# Reading a nanobody interface on a bacterial PepSY domain

Near the end of this target's last strand, an arginine sits between a valine and a tyrosine, offering a long, positively charged side chain to anything that lies alongside. The target is a PepSY domain-containing protein from a Chloroflexota bacterium, and the binder is a nanobody, a single antibody domain that reaches its target through three loops, CDR1 to CDR3. Every structure and every effect on binding described here was calculated from models, and none has been tested at the bench.

Target sequence: MISRERAIEIARAEIENQGVMSLEGRDTVAEVDGDELHVYFPISDSKNRGGEPHVRISLAGGEVTDVRYTQ

Starting nanobody: QVQLQESGGGLVQPGGSLRLSCAASGSNFIIVGMGWYRQTPGNQRELVATIYNNGVMYYADSLKGRFTISRENAENTVYLQMNSLKPEDTAIYYCKYSLLEPDGYVHHYWGQGTQVTVSS

Backbone model:
């Protein structure tokens, strides 16, 4: 089992390394969903309709199981 | 459709070298990551190396610097240079591509596998 904090670190690194968009200025939201942590990074004021990254991480071993970029 | 084509496997003596390659064909995607995994009979696939779009690389701790991952950006090709090969490196090697597609999801694609055999 990995910690929630470690899972968030993994999620941030995944998005930064993929290089699709910057996480600068984004809030971090993390929600437990069964054996996974769902981490996503909304724009805090929501005036901009830019994409937001969503990552799912296995809490057992820290494997990234899903990545999605919403519009 | 995305298609992956692996090459470069074969039989090599201990201490030898091989270079694996894997090319992706198709359209309507952004490559966000590429990597290599290996599998022996009766075991799960294990990570060998990953290279991300920003150039960050991860290697399995057990490789001890003998393997090098690299990419050719213009041709959507990933390479694995394997040096100082040992019998325990004998496995089927699979390339893995992670592609961002128009549906907004990152999809993972696997090659068919190429056999590497290290034996005297």
């Amino acid at each position: 089992m990995i910690s929630r904090e470690r899972a968030i670190e993994i999620a941030r690194a995944e998005i930064e390394n993929q290089g699709v968009m910057s996480l600068e200025g984004r809030d971090t939201v993390a929600e437990v969903d069964g054996d996974e942590l769902h981490v996503y990074f909304p724009i805090s004021d929501s005036k901009n309709r830019g994409g937001e990254p969503h990552v799912r991480i296995s809490l057992a071993g820290g494997e990234v199981t899903d990545v999605r970029y919403t519009q | 459709q995305v298609q992956l084509q692996e090459s470069g496997g074969g039989l090599v003596q201990p201490g030898g070298s091989l270079r694996l390659s894997c090319a992706a064909s198709g359209s309507n995607f952004i490559i966000v990551g590429m990597g290599w995994y290996r599998q022996t009979p009766g075991n799960q696939r294990e990570l060998v190396a990953t290279i991300y779009n920003n150039g960050v690389m991860y290697y399995a701790d057990s490789l001890k610097g003998r393997f090098t991952i690299s990419r050719e950006n213009a041709e959507n090709t990933v390479y694995l240079q394997m040096n100082s090969l040992k019998p325990e490196d004998t496995a089927i090697y699979y390339c893995k591509y992670s592609l961002l597609e128009p549906d907004g999801y990152v999809h993972h694609y696997w090659g068919q596998g190429t056999q590497v055999t290290v034996s005297s």

Residues are numbered sequentially along each chain as shown, not by an antibody scheme. In the starting model, the nanobody's CDR3 ran beside the target's last strand, where the backbones of Gly104 and Val106 hydrogen-bonded with those of the target's Tyr69 and Val67. Its CDR2 covered the end of a target helix, around Glu14, Asn17 and Gln18. Val32 in CDR1 added a contact with Gln18. Each variant below carried one replacement and was compared with the current lead, the best design up to that point.

## CDR3 beside the last strand

His107→Arg, at the end of CDR3, was predicted to bind much more weakly, so the starting design remained the current lead. His107 had no steady contact with the target, and the model of the variant gave no dependable placement for Arg107. The contacts therefore don't explain the loss. It is still notable that His107 directly follows Val106, which pairs with the target's strand.

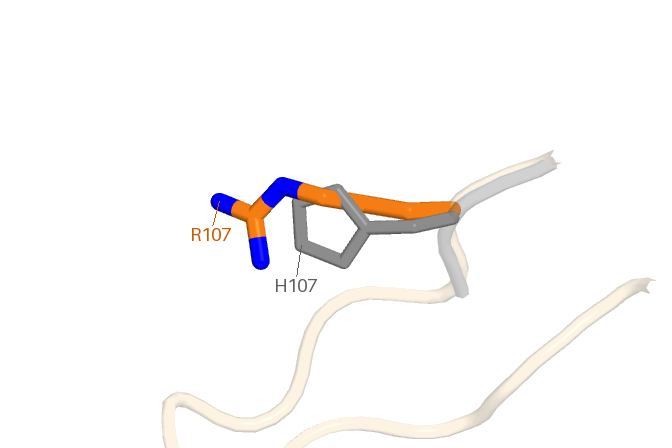
Close-up of the binder's His107→Arg laid onto the earlier pose, with the old side chain gray and the new one orange; target residues are blue in these views, but none is close enough to be drawn here. Only one of the repeated predictions is pictured each time, with dashes for its possible hydrogen bonds; the discussion ignores those that don't recur across predictions.

Tyr105→Phe was predicted to be harmless, with binding about level, and the lead stayed as it was. Tyr105 had both hydrogen-bonded to the target's Arg68 and packed against it. Phe105 lost the hydrogen bond but kept the packing. A likely reading is that the aromatic ring's contact with Arg68 mattered more than the hydroxyl group.

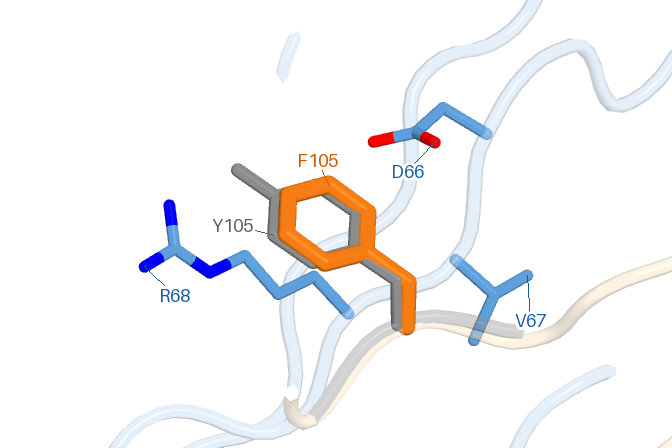
Close-up of the binder's Tyr105→Phe near the target's Asp66, Val67 and Arg68.

Tyr105→Trp, at the same position, was predicted to bind more tightly and became the current lead. The hydrogen bond to Arg68 was again absent, but Trp105 packed on both Arg68 and Asp66, a neighbor that Tyr105 had not contacted. The larger aromatic surface probably helped by covering more of the strand.

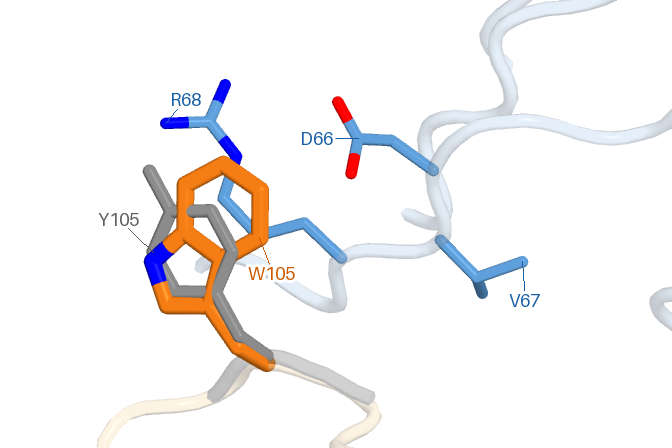
Close-up of the binder's Tyr105→Trp near the target's Asp66, Val67 and Arg68.

Pro102→Gly made no real difference to predicted affinity, and the Trp105 design was kept. Neither Pro102 nor Gly102 had a steady contact with the target. Glycine is more flexible than proline, yet any effect of that on the loop did not show in the result.

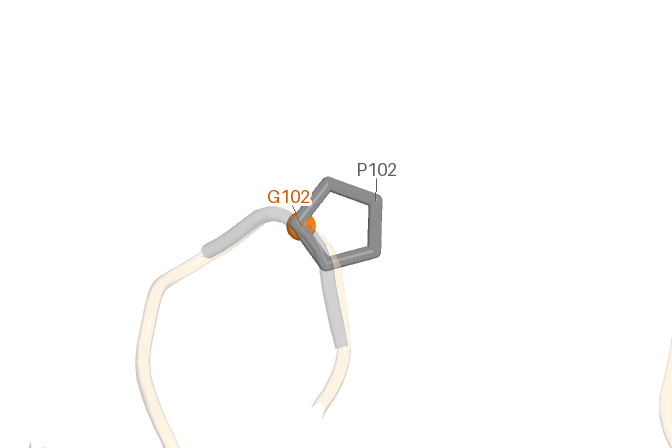
Close-up of the binder's Pro102→Gly, with no target residue close enough to be drawn.

Gly104→Val was predicted to impair binding, so the lead kept its glycine. The backbone hydrogen bond with the target's Tyr69 survived, and Val104 even gained packing on Tyr69. The listed contacts don't account for the loss; they show only that an added contact here did not bring added affinity.

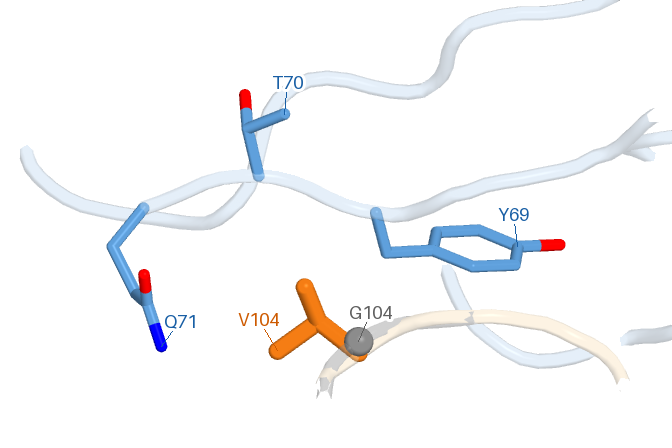
Close-up of the binder's Gly104→Val near the target's Tyr69, Thr70 and Gln71.

Gly104→Arg was predicted to be harmless but no improvement, and it was not carried forward. The backbone pairing with Tyr69 held once more. The long Arg104 side chain also hydrogen-bonded to the backbone of Tyr69 and Thr70 and packed on Tyr69, Thr70 and Gln71. Those many new contacts brought no predicted gain, perhaps because fixing a long, flexible side chain in place has a cost of its own.

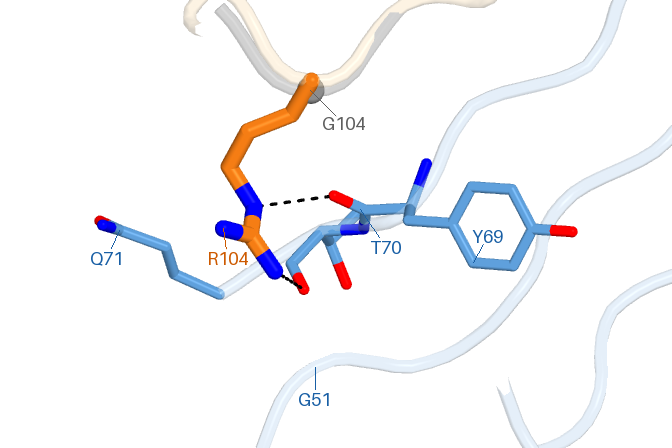
Close-up of the binder's Gly104→Arg near the target's Tyr69, Thr70 and Gln71.

## CDR1, the heart of CDR2, and Gly104 again

Val32→Ala, the one replacement in CDR1, was expected to reduce affinity greatly, and the lead was unchanged. Val32 had packed on the target's Gln18. The smaller Ala32 touched Val20 instead, the whole binder shifted in the model, and the neighboring contact between the binder's Asn53 and Gln18 disappeared. Alanine's smaller nonpolar surface may have been too little to hold the original arrangement.

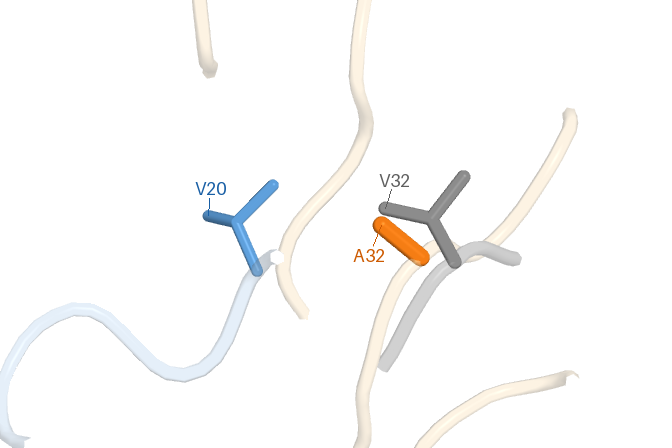
Close-up of the binder's Val32→Ala near the target's Val20, with the old binder laid onto the new pose.

Gly104→Glu left predicted binding about where it was, and the lead still carried glycine. Here the side chain formed a salt bridge with the target's Arg68, packed on Thr70 and hydrogen-bonded to the backbone of Gln71, while the backbone pairing with Tyr69 persisted. Opposite charges suit each other, but the salt bridge may have been offset by the cost of stripping water from both charged groups.

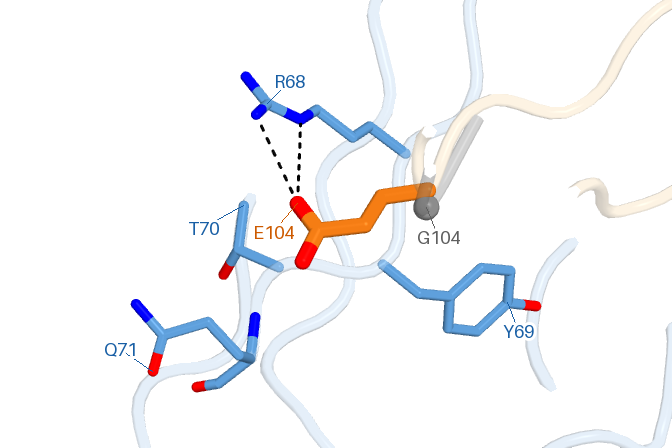
Close-up of the binder's Gly104→Glu near the target's Arg68, Tyr69, Thr70 and Gln71.

Asn54→Tyr, in CDR2, was predicted to be very harmful and was dropped. Asn54 had held the target's Asn17 through its backbone, its side chain and its packing. Tyr54 lost all of that and packed on Gly19 instead. Next to it, the binder's Asn53 lost its backbone hydrogen bond with Asn17 and its packing on Gln18, although Val106 gained a contact with Tyr69. The small, polar asparagine was probably a better match for the polar Asn17 than a bulky aromatic ring.

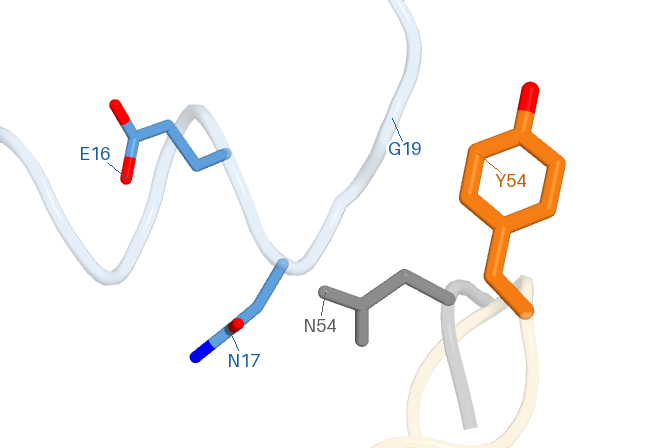
Close-up of the binder's Asn54→Tyr near the target's Glu16, Asn17 and Gly19.

Gly104→Asn had next to no predicted effect, and the lead again stood. The only listed contact, before and after, was the backbone hydrogen bond with Tyr69. With the contacts unchanged, a level result is unsurprising.

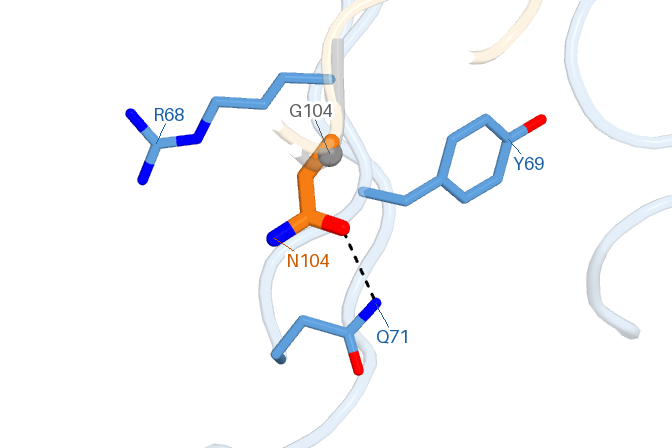
Close-up of the binder's Gly104→Asn near the target's Arg68, Tyr69 and Gln71.

## Between the helix end and the strand

Tyr52→Ile was predicted to weaken binding severely, so Tyr52 remained in the lead. This CDR2 tyrosine had hydrogen-bonded to the target's Glu14 and packed across Glu14, Asn17 and Gln18. Isoleucine has neither a hydroxyl group nor an aromatic ring, so it could not replace that mixture of contacts. The variant's model was too uncertain to show what Ile52 did instead.

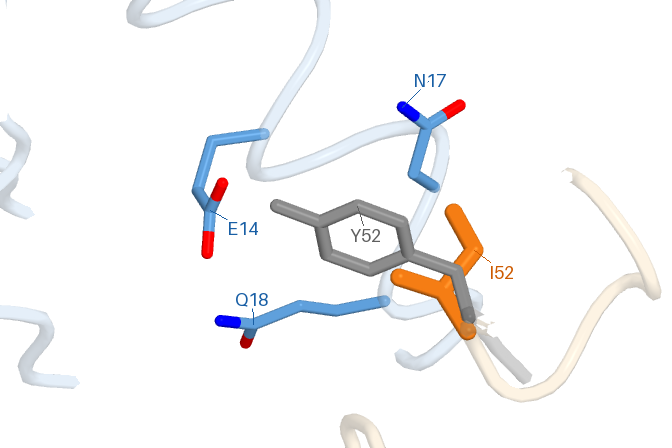
Close-up of the binder's Tyr52→Ile laid onto the earlier pose, near the target's Glu14, Asn17 and Gln18.

Val106→Tyr, back in CDR3, was also expected to reduce affinity by a wide margin, leaving the lead in place. Val106 had paired with the target's Val67 through its backbone and packed on it with its side chain. Tyrosine is much larger, and may not have fitted where valine did, but without a trustworthy pose for the variant this remains a guess.

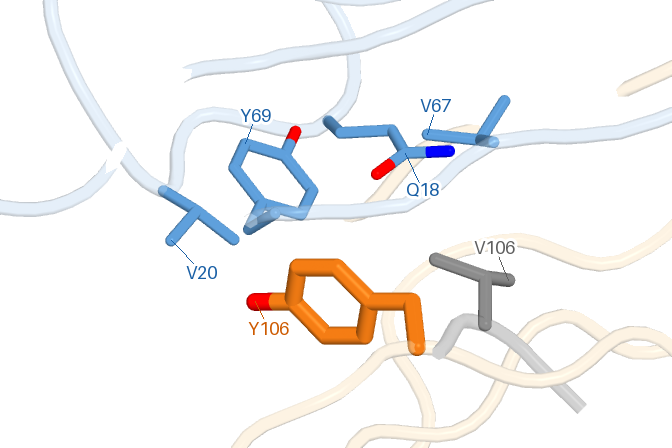
Close-up of the binder's Val106→Tyr near the target's Gln18, Val20, Val67 and Tyr69.

Asn53→Arg, in CDR2, was predicted to improve binding, and this variant became the current lead, now with both Arg53 and Trp105. Asn53 had made a side-chain hydrogen bond to the backbone of Gln18, which Arg53 gave up. The backbone hydrogen bond with Asn17 stayed, as did the packing on Gln18, and the longer side chain also reached Gly19. That extra reach is a plausible source of the gain. The model listed no salt bridge for Arg53, so its charge can't be credited with one.

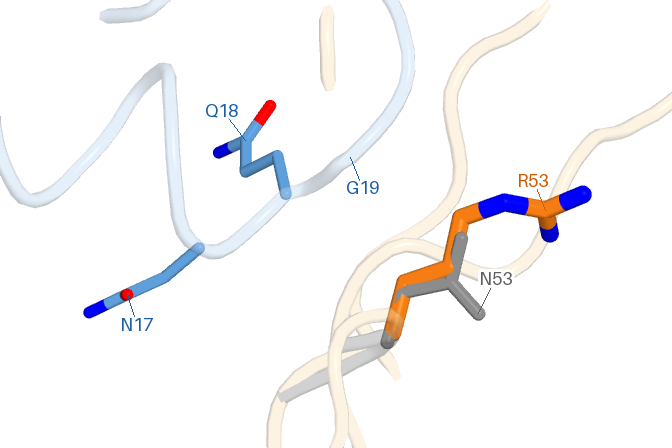
Close-up of the binder's Asn53→Arg near the target's Asn17, Gln18 and Gly19.

## Arg68 once more, and the outer side of CDR2

Trp105→Phe was predicted to bind about as well as the current lead, which kept its tryptophan. Phe105 still packed on Arg68 but lost the contact with Asp66. The advantage of tryptophan's larger surface therefore looks modest and less than certain: phenylalanine came out level with tyrosine earlier and level with tryptophan here.

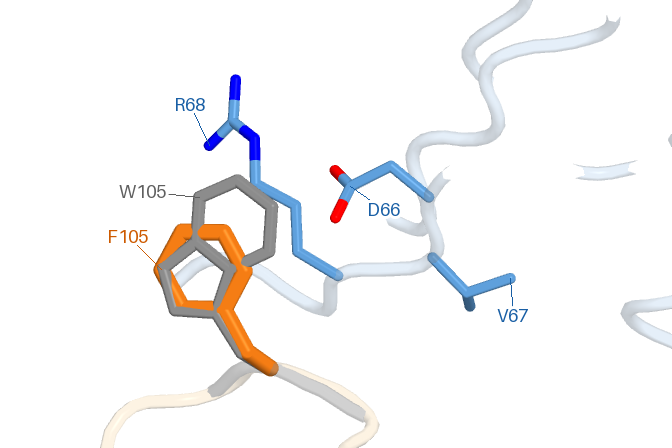
Close-up of the binder's Trp105→Phe near the target's Asp66, Val67 and Arg68.

Tyr58→Leu, toward the end of CDR2, was predicted to be strongly harmful, and the lead did not change. Tyr58 had hydrogen-bonded to the target's Asn17, which leucine's nonpolar side chain cannot do. In the model the binder shifted, leaving Leu58 with only a faint contact with Arg6. Elsewhere, Tyr52 lost its packing on Gln18, Arg53 its packing on Gly19, and Leu100 its packing on Tyr69.

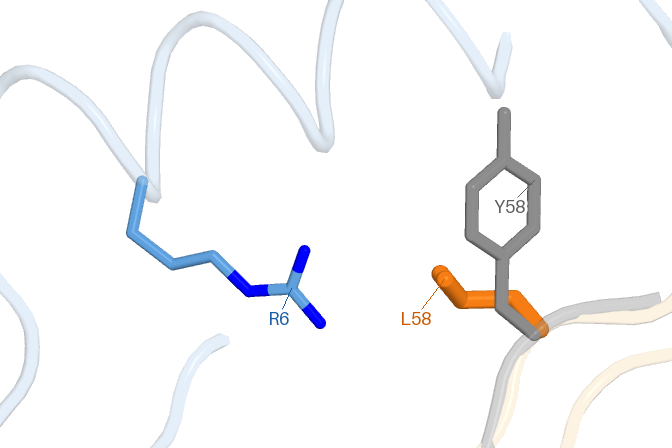
Close-up of the binder's Tyr58→Leu near the target's Arg6, with the old binder laid onto the new pose.

Gly104→Tyr was predicted to bind more weakly than the lead, so glycine stayed. Tyr104 packed on the target's Gln71, and the backbone hydrogen bond with Tyr69 was intact. As with valine, the contacts give no clear reason for the loss. Size alone is not a good explanation, since the similarly large arginine was tolerated.

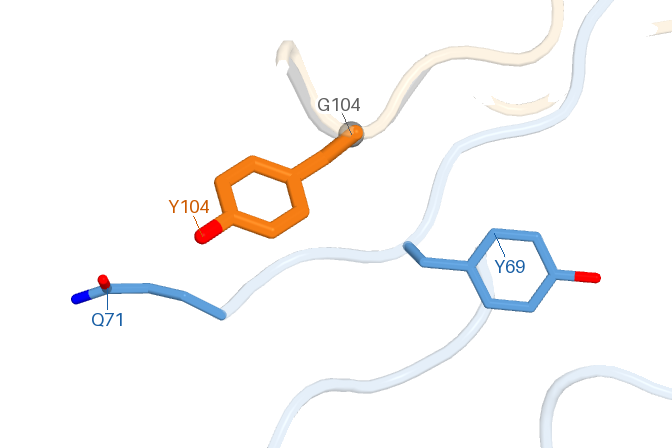
Close-up of the binder's Gly104→Tyr near the target's Tyr69 and Gln71.

Val56→His was predicted to be neutral, and the lead was retained. Both side chains packed on the target's Asn17. Histidine's added polarity brought no new listed contact, which fits the level result.

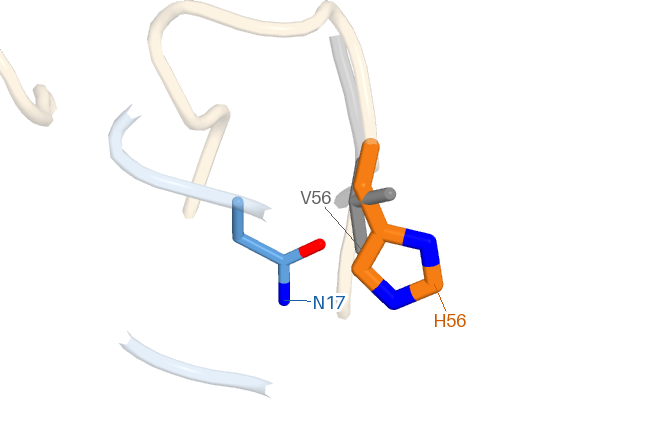
Close-up of the binder's Val56→His near the target's Asn17.

The best design overall was therefore the nanobody carrying Asn53→Arg and Tyr105→Trp, predicted to bind much more tightly than the starting one.

Final nanobody: QVQLQESGGGLVQPGGSLRLSCAASGSNFIIVGMGWYRQTPGNQRELVATIYRNGVMYYADSLKGRFTISRENAENTVYLQMNSLKPEDTAIYYCKYSLLEPDGWVHHYWGQGTQVTVSS

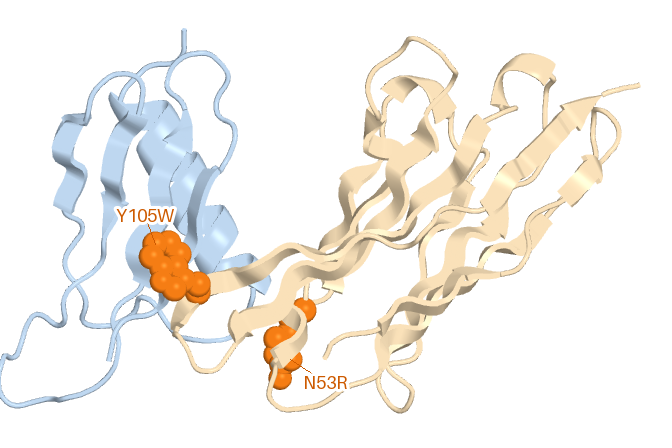
The whole final complex, with the target in pale blue, the binder in pale orange and the side chains that differ from the start, Arg53 and Trp105, as orange spheres.

## What this target wants from a binder

The predictions favor a binder that grips two places at once: the helix end around Glu14, Asn17 and Gln18, and the last strand from Asp66 to Tyr69.

At the helix end, they favor polar groups and hydroxyl-bearing aromatics in CDR2. Tyr52, Asn54 and Tyr58 each carried contacts that their one tested replacement did not recover, at a large predicted cost. Position 53 had room for a longer side chain, and arginine did better there than asparagine. Position 56 accepted valine or histidine alike. In CDR1, Val32 was favored over the smaller alanine.

Along the strand, the predictions favor a flat aromatic side chain at position 105, facing Arg68. Tryptophan beat tyrosine directly, but phenylalanine was close to both, so the ranking among them is loose. Val106 is best left alone on this evidence, as is His107, though the reason at 107 is unclear. Gly104 serves through its backbone: arginine, glutamate and asparagine were tolerated there without gain, while valine and tyrosine were predicted to hurt.

The broader caution is that more contacts did not always mean better predicted binding. At Gly104, a salt bridge and several new hydrogen bonds gained nothing, while at positions 105 and 53 the binder gave up a hydrogen bond, reached one more target residue, and was predicted to improve.